# Shaping a minibinder for a spore cortex-lytic protein

The starting design is an 89-residue minibinder that lays a sheet and a helix against its target, a spore cortex-lytic protein from Bacillota.

Target: MSATGYIQVRAYTSAAQYPLKNVAIVITATDGTAVAMRLTDQSGKIAPIPIPVPPLAESQSPDPAERPYAVVNLYAHLAGYEQTEAENLQVFAGTTTVQNLEMIPLSELPDQWDQSVVYDTPPQNL

Starting binder: DKKKEKKLSLEADVKDNPEDIKDLFQKAKDFIKNYKDVELYIRLKNEKGESFEMYIEDDSSSVIELLDFLKKAAIFFKGTIEIEAKAKV

A model of the two together, with the target as the first chain:
């Protein structure tokens, strides 16, 4: 019988801690399998994601490779911001793991310096 | 201001073919790029029968960026993907 832990997110801009709505959150297992997808609300939070975790009985194993927690990866996206990720999040039974996501705007591109030739041949995959 | 809308509905079983995933997302982007604002609904149903849903209303460029992001995760997805996009003209 598995137990349950939870993941919560707080997404915000870097300096002002302004909450960011509509940040797409994808949670994957370590093999890449999608576990959940959410959008942040007006406070930069999601509905908490339930994650199946090992029950307490397994956590009493003497083998340190038998972990008392689940491991997942988190990926975040918002248009106009750098891609953000948090890998190897540990989720424990009966707890909520809160991931703070500081999102960085893409406004500081190097092409602000005085060279205009970079755009003649756009990348084929962009 | 009547119910004039353009709608695209796509569904695919993408279990073993990432090219079907890329094609599905490309068709959605090709539709969306023709409009200023869209509603996007996406549902993924995995092999265990679990469903993950997402709904957003936004400008088309933001929705296209979202689709590119979700495609990266969807390539490793096993199951069915359903995409519905709507635009008001």
């Amino acid at each position: 019988m598995s137990a349950t832990g939870y993941i919560q997110v707080r997404a915000y801009t870097s300096a002002a801690q302004y909450p960011l709505k509509n940040v797409a959150i994808v949670i994957t297992a370590t093999d890449g399998t999608a576990v959940a997808m959410r959008l942040t609300d007006q406070s930069g939070k999601i509905a908490p994601i339930p994650i199946p975790v090992p029950p307490l009985a397994e956590s009493q194993s003497p083998d340190p490779a038998e972990r008392p927690y689940a491991v997942v990866n988190l990926y975040a996206h918002l248009a106009g911001y750098e891609q953000t990720e948090a890998e190897n999040l540990q989720v424990f039974a009966g707890t909520t793991t809160v991931q703070n996501l500081e999102m960085i705007p893409l406004s500081e591109l190097p092409d602000q310096w005085d060279q205009s030739v970079v755009y003649d041949t756009p990348p084929q995959n962009l | 201001d009547k119910k004039k809308e353009k709608k695209l509905s796509l569904e695919a079983d993408v279990k073993d073919n990432p090219e079907d995933i890329k094609d599905l997302f490309q068709k959605a982007k090709d539709f969306i790029k023709n409009y200023k604002d869209v509603e996007l609904y996406i549902r993924l149903k995995n092999e265990k029968g679990e469903s993950f849903e997402m709904y957003i209303e936004d400008d088309s460029s933001s929705v296209i960026e979202l689709l590119d992001f979700l495609k990266k995760a969807a390539i490793f997805f096993k199951g069915t993907i359903e995409i519905e996009a709507k635009a008001k003209v």

From binder strands 2 and 3, L44 rests on target M37, F52 on target V35 and A36, M54 on target M37 and L39, and I56 on target N22. From helix 2, E65 meets target A79, F69 lies across target A24, V26, Y75, A76 and H77, and A73 touches target V26.

Every structure and outcome here is a model's prediction, and none was measured in a laboratory. All mutations are in the binder. Each mutant is built on and compared with the template, the best design so far.

1. What does F69L/L70F do? It exchanges neighbors in helix 2, where F69 covers the target patch from A24 and V26 to H77, and L70 grazes target V26 and M37. Result: The predicted effect is strongly negative, and the model cannot place the binder with confidence. Leucine may cover too little of the patch, or the ring may crowd position 70.

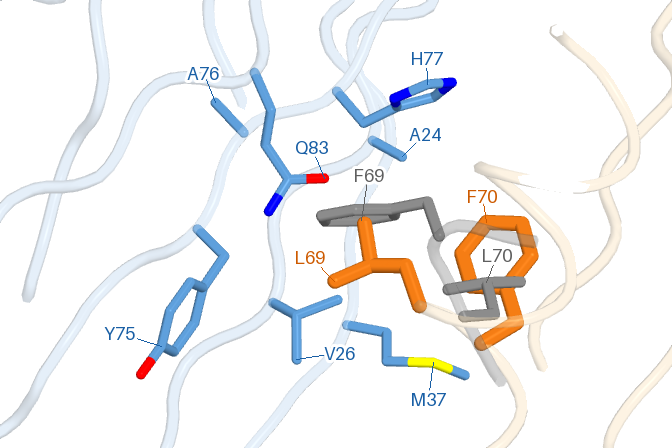
F69L/L70F near target A24, V26, M37 and Y75, with old side chains gray, new ones orange and target residues blue. These views use one predicted model apiece and draw its polar contacts as dashes; only those that persist from model to model count as bonds in the text.

2. How does M54L/F69H fare? M54, on strand 3, leans on target M37 and L39, while F69 spans the patch around target Y75. Result: The mutant is predicted to bind far more weakly, with no reliable placement. Histidine keeps a ring but is smaller and more polar, probably a poor match for target A24 and V26. M54L may also contribute.

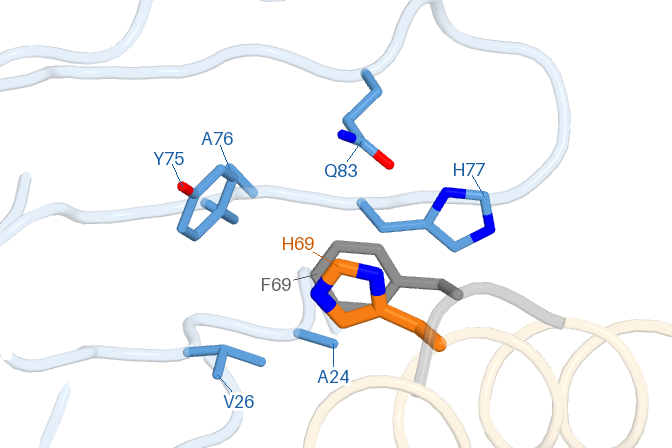
F69H beside target A24, V26, Y75 and H77.

3. What follows from F52N/Y55E/I56T on strand 3? F52 covers target V35 and A36, Y55 skims target L39, and I56 sits against target N22. Result: The predicted effect is positive, and this becomes the template. N52 keeps the contact with target A36 and hydrogen-bonds to target R38 and the backbone of V35. E55 and T56 only brush target L39, and binder F76 settles against target G32. An amide can satisfy backbone groups that a phenyl ring cannot, a plausible source of the gain, although N52 is not tested alone.

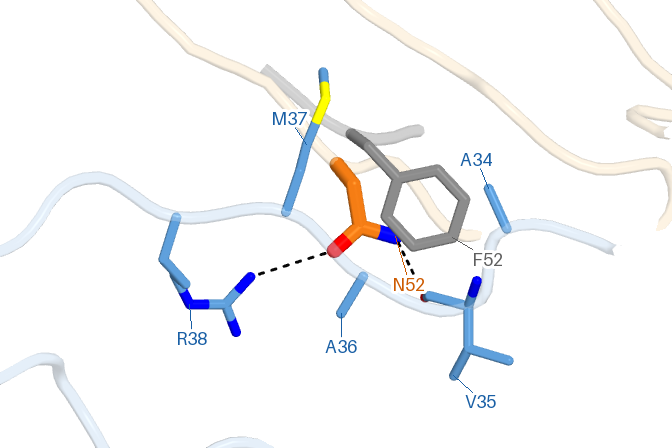
F52N beside target V35, A36, M37 and R38.

4. How does the interface take M54I/S62D? M54 now touches target A24, M37, R38 and L39, and S62 in helix 2 just reaches target A79. Result: The mutant is predicted to bind more tightly, so both mutations are kept. I54 holds target M37, R38 and L39, D62 sits against target A79, and binder A73 regains its contact with target V26. Branched isoleucine suits a strand and may steady it, while aspartate extends farther than serine. Either could be responsible.

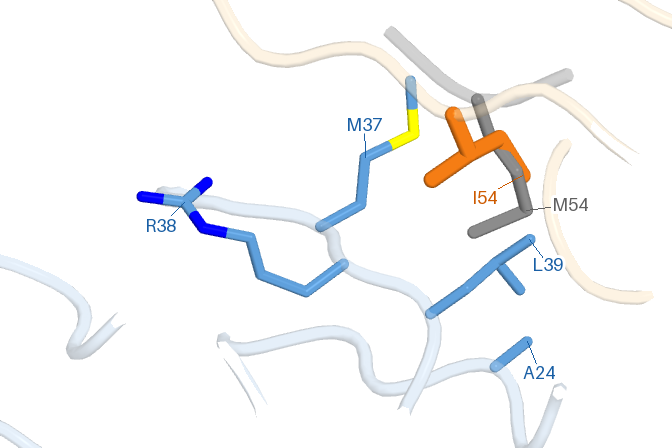
M54I among target A24, M37, R38 and L39.

5. What happens with I42Q/R43D/F69P? On strand 2, I42 rests on target M37 and R43 grazes it. F69 still lies over target A24, V26 and Y75 to H77. Result: The predicted effect is strongly negative. The binder takes a different position, with P69 against target H77, L78 and A79. Q42 only skims target M37, and D43 loses touch. Proline removes the ring and tends to disrupt helices, while glutamine probably makes a poorer partner for methionine.

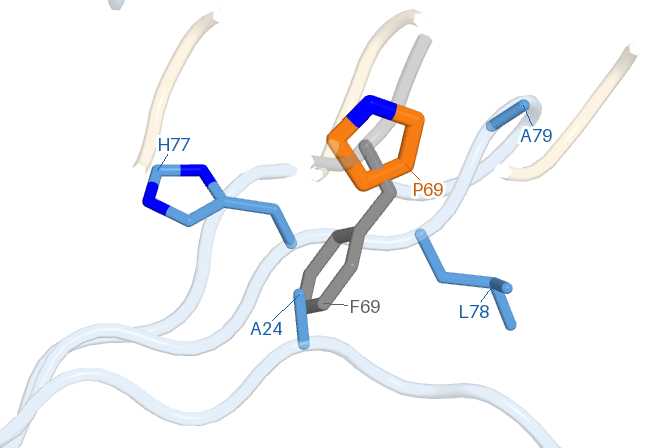
F69P near target A24, H77, L78 and A79, with the old binder laid onto the new pose.

6. What comes of K48N/F76L? Both positions lie in loops, and neither consistently touches the target in this template. Result: The mutant is predicted to bind more weakly. N48 stays clear, L76 brushes target G32, T33 and A34, and binder F77 meets target A34. Binder N52 loses its hydrogen bond to the target V35 backbone, which may contribute, but the contacts do not show which mutation is at fault.

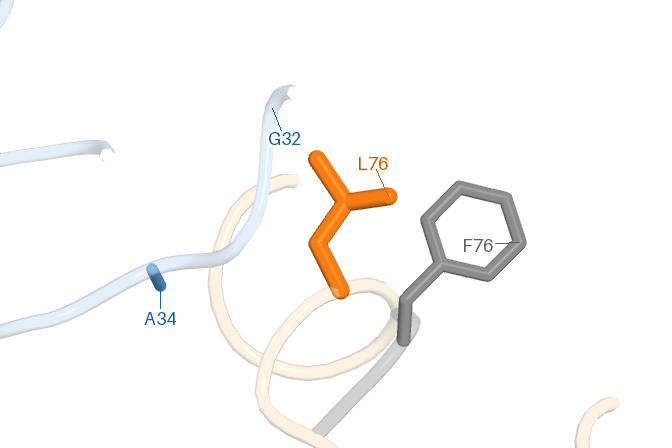
F76L near target G32 and A34.

7. What is the effect of L66R/F69L? These sit about a turn apart in helix 2, L66 lightly touching target A24 and H77, and F69 spreading from those residues to target V26 and Y75. Result: The predicted effect is strongly negative, and no dependable complex emerges. Arginine brings a long, charged chain to a largely nonpolar patch. F69L is shared with mutant 1, which strengthens the suspicion that the ring matters.

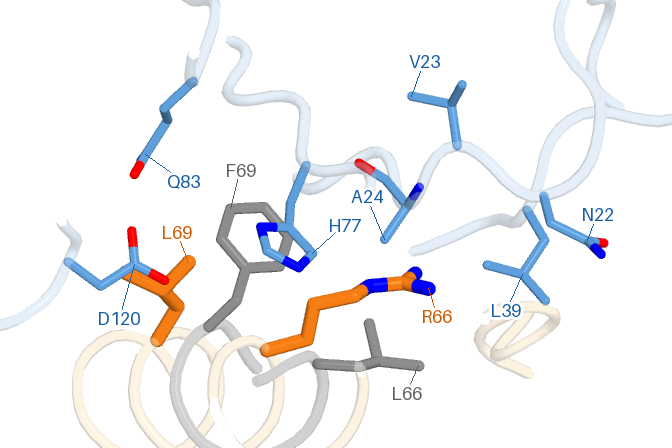
L66R/F69L near target N22, A24, L39 and H77, with the mutant laid onto the earlier pose.

8. How does R43M/N52A/E65Q compare? R43 grazes target M37, and E65 grazes target H77 and A79. N52 touches target A36 and hydrogen-bonds to target R38 and the backbone of V35 and M37. Result: Predicted binding is much weaker. A52 merely rests on target M37, M43 makes no lasting contact, and Q65 remains peripheral. Binder I42 also leaves target M37, and I54 leaves target R38. Alanine's side chain cannot form hydrogen bonds, so losing the amide is the likeliest cause.

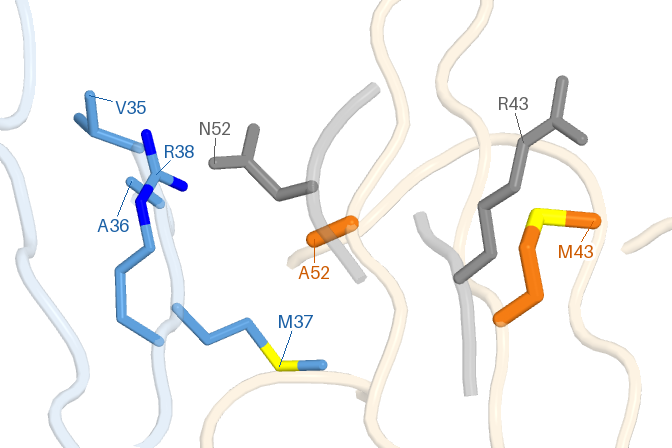
R43M/N52A near target V35, A36, M37 and R38.

9. What does D13E/D16G/N52Y bring? D13 on strand 1 and D16 in a loop stay clear of the target, whereas N52 bonds along the target strand from V35 to R38. Result: The predicted effect is strongly negative, leaving the binder's position uncertain. Tyrosine's hydroxyl probably reaches too far to replace the amide. Size alone is a weak explanation, since the starting design accommodated phenylalanine here, and the other mutations could affect the fold.

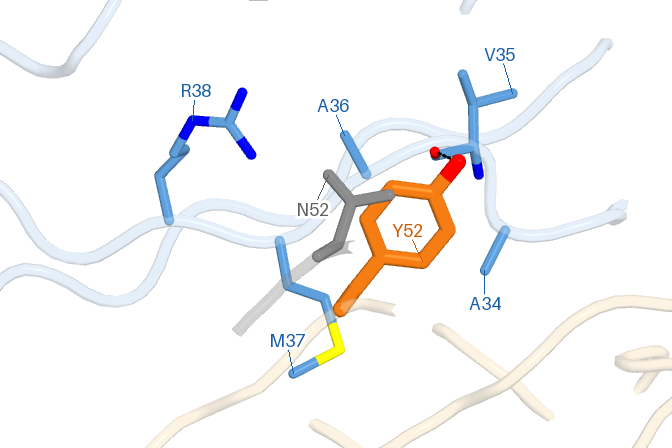
N52Y beside target V35, A36, M37 and R38.

10. How does strand 2 respond to L44I/N46D? L44 lies against target M37, and N46 has no regular partner on the target. Result: This mutant is predicted to bind more weakly. I44 keeps target M37 and D46 stays clear, but binder I42 loses target M37 and N52 loses its bond to the target V35 backbone. Binder F76 and F77 gain contacts along target T33 to V35 without making up the difference. Isoleucine's earlier branching may disturb the fit, though the added charge could matter too.

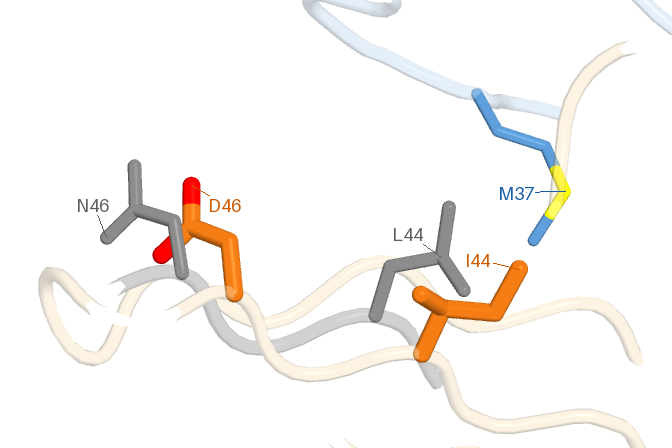
L44I/N46D near target M37.

11. What about R43M/I54K/A73F? R43 skims target M37, I54 lies along target M37, R38 and L39, and A73 meets target V26. Result: The predicted effect is strongly negative, and the binder shifts. F73 reaches target V26, T28 and Y75, but M43 and K54 disengage. Binder I42 loses target M37, and N52 loses target A36 and the V35 backbone bond. The large ring may lever the sheet away, and lysine is an unpromising neighbor for positively charged target R38.

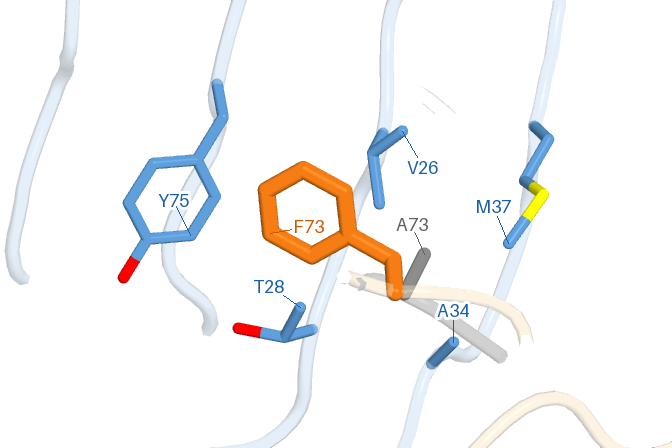
A73F among target V26, T28, M37 and Y75.

12. What does helix 2 make of L66N/A73I? L66 brushes target A24 and H77, and the methyl group of A73 rests on target V26. Result: The mutant is predicted to bind much more weakly, and the model finds no convincing arrangement. Isoleucine may need more room than position 73 offers, while asparagine removes nonpolar surface at 66 and is less suited to a helix.

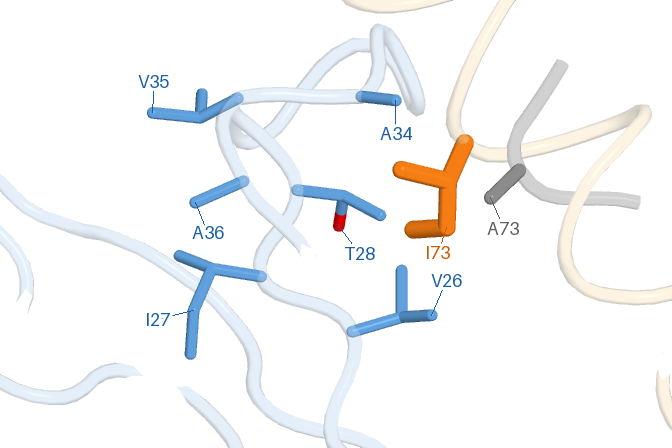
A73I near target V26, T28 and A34, with the mutant laid onto the earlier pose.

13. What does L66Y/A73E do at the same positions? Again L66 starts in light contact with target A24 and H77, and A73 against target V26. Result: The predicted effect is strongly negative, with no trustworthy placement. Glutamate would put a charge against valine, and tyrosine may crowd the helix face. Every larger residue tried at 73 accompanies a large setback, suggesting a tight space, though none comes alone.

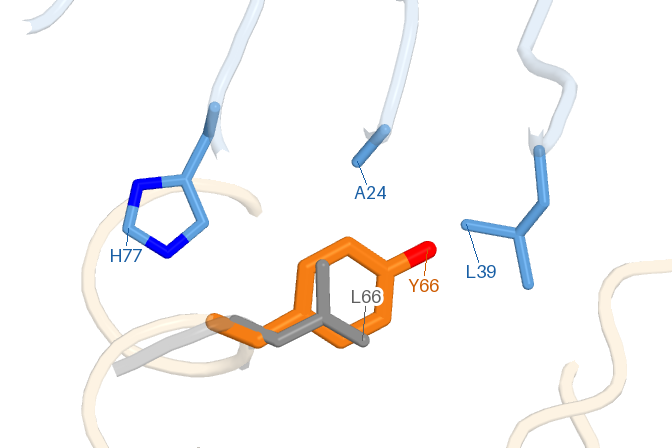
L66Y near target A24, L39 and H77, with the mutant laid onto the earlier pose.

14. How does I21V/F76L turn out? Neither I21 in helix 1 nor the loop residue F76 keeps a regular contact with the target. Result: The mutant is predicted to bind more tightly and becomes the template. V21 stays away from the target, and L76 only grazes target D31 and G32, so these contacts do not explain the gain. F76L also appears in mutant 6, with the opposite outcome. The accompanying mutation therefore seems to matter, with I21V perhaps adjusting the binder's internal packing.

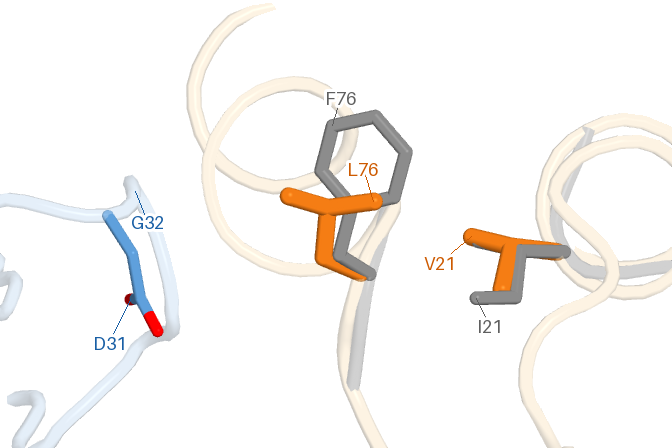
I21V/F76L with target D31 and G32, the old binder laid onto the new pose.

15. What is the outcome of I54N/E55D on strand 3? I54 rests along target M37, R38 and L39, and E55 just reaches target L39. Result: The predicted effect is strongly negative, and the binder cannot be placed reliably. Asparagine offers little nonpolar surface to methionine and leucine. Both new residues are also poor strand formers, which may loosen the sheet.

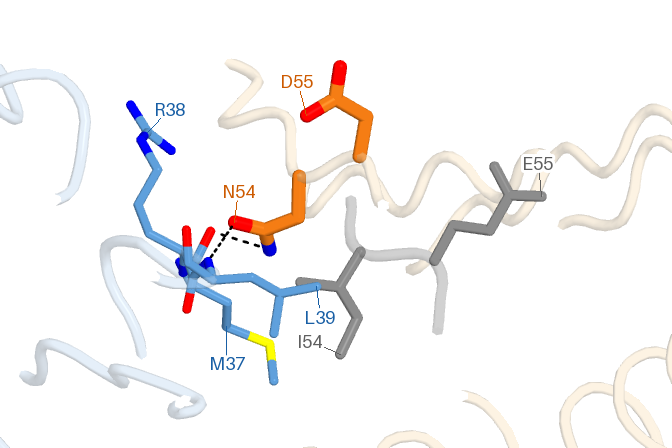
I54N/E55D beside target M37, R38 and L39.

16. What does Y41F/E84D change? Y41 on strand 2 and E84 on strand 4 have no consistent contact with the target. Result: Predicted binding is about the same, and the template stands. F41 and D84 likewise stay clear. Removing a hydroxyl and shortening an acidic side chain are conservative changes, apparently tolerated outside the interface.

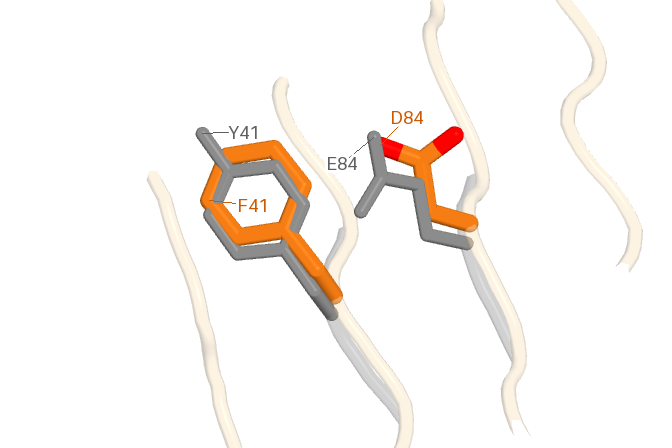
Y41F/E84D, with no target residue close enough to be drawn.

17. How does E53W/K72Q fare? E53 on strand 3 skims target M37, and K72 in helix 2 skims target Q83. Result: The mutant is predicted to bind far more weakly. W53 still only grazes target M37, and Q72 loses touch. Binder F77 gains target A34, but I42 comes off target M37 and L66 comes off target H77, which it holds in this template. Both sheet and helix appear to loosen, although the contacts leave the cause unclear.

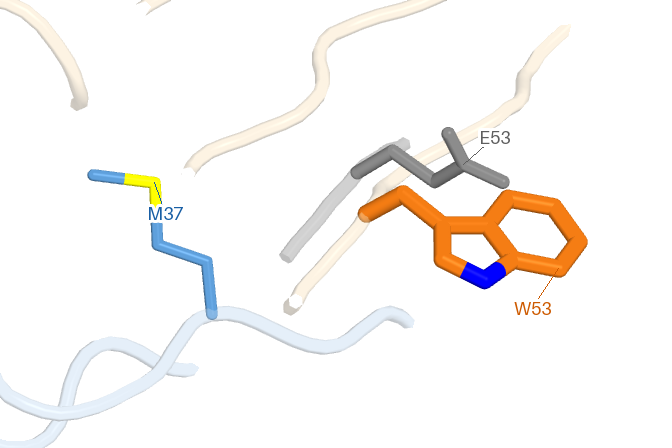
E53W near target M37.

18. What happens with N52V/I54F? N52 touches target A36 and hydrogen-bonds to target R38 and the M37 backbone, while I54 lies on target M37, R38 and L39. Result: The predicted effect is strongly negative, and the binder shifts. V52 only brushes target M37 and R38. F54 keeps target R38 and L39 but loses M37, as does binder I42. Valine cannot replace the amide's hydrogen bonds, and the ring may be too bulky for the original fit.

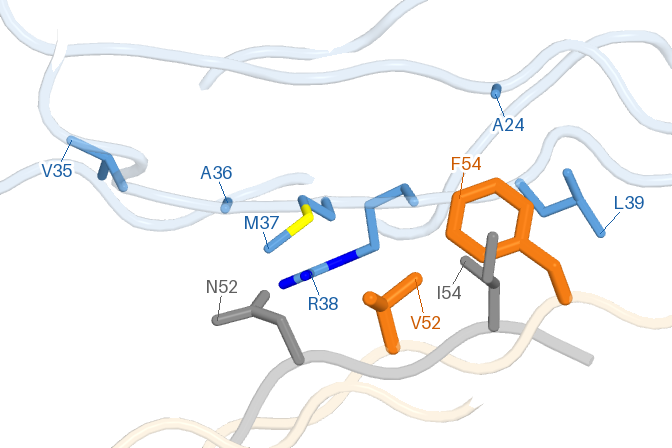
N52V/I54F near target A36, M37, R38 and L39.

The best design overall is mutant 14, which carries I21V/F52N/M54I/Y55E/I56T/S62D/F76L. It is predicted to bind far more tightly than the starting design, and its interface is modelled with confidence.

Final binder: DKKKEKKLSLEADVKDNPEDVKDLFQKAKDFIKNYKDVELYIRLKNEKGESNEIETEDDSSDVIELLDFLKKAAILFKGTIEIEAKAKV

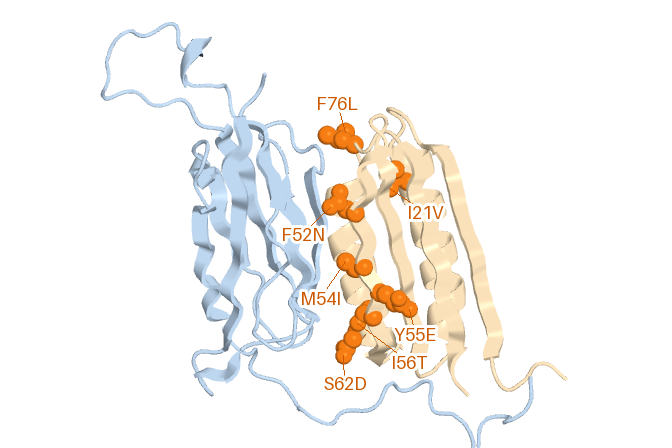
The whole final complex, with the target pale blue, the binder pale orange and side chains that differ from the start as orange spheres.

What does this target want from a binder? On the sheet, the predictions favor aliphatic side chains around target M37: binder I42, L44 and I54, the last also reaching target R38 and L39. Beside them they favor a compact polar residue, N52, which touches target A36 and hydrogen-bonds to target R38 and the M37 backbone. On helix 2, they favor the nonpolar ring of F69 across target A24, V26 and Y75 to H77, flanked by L66 against target H77 and a small A73 against target V26. D62 meets target A79 at the rim.

The predictions disfavor replacing F69, enlarging A73, giving up the amide at 52, or putting polar, charged or aromatic residues at 54 or 66. Extra contacts around target T33 to V35 do not appear to compensate for a looser fit around M37. Because every mutant combines mutations, these preferences are inferred from patterns across the mutants.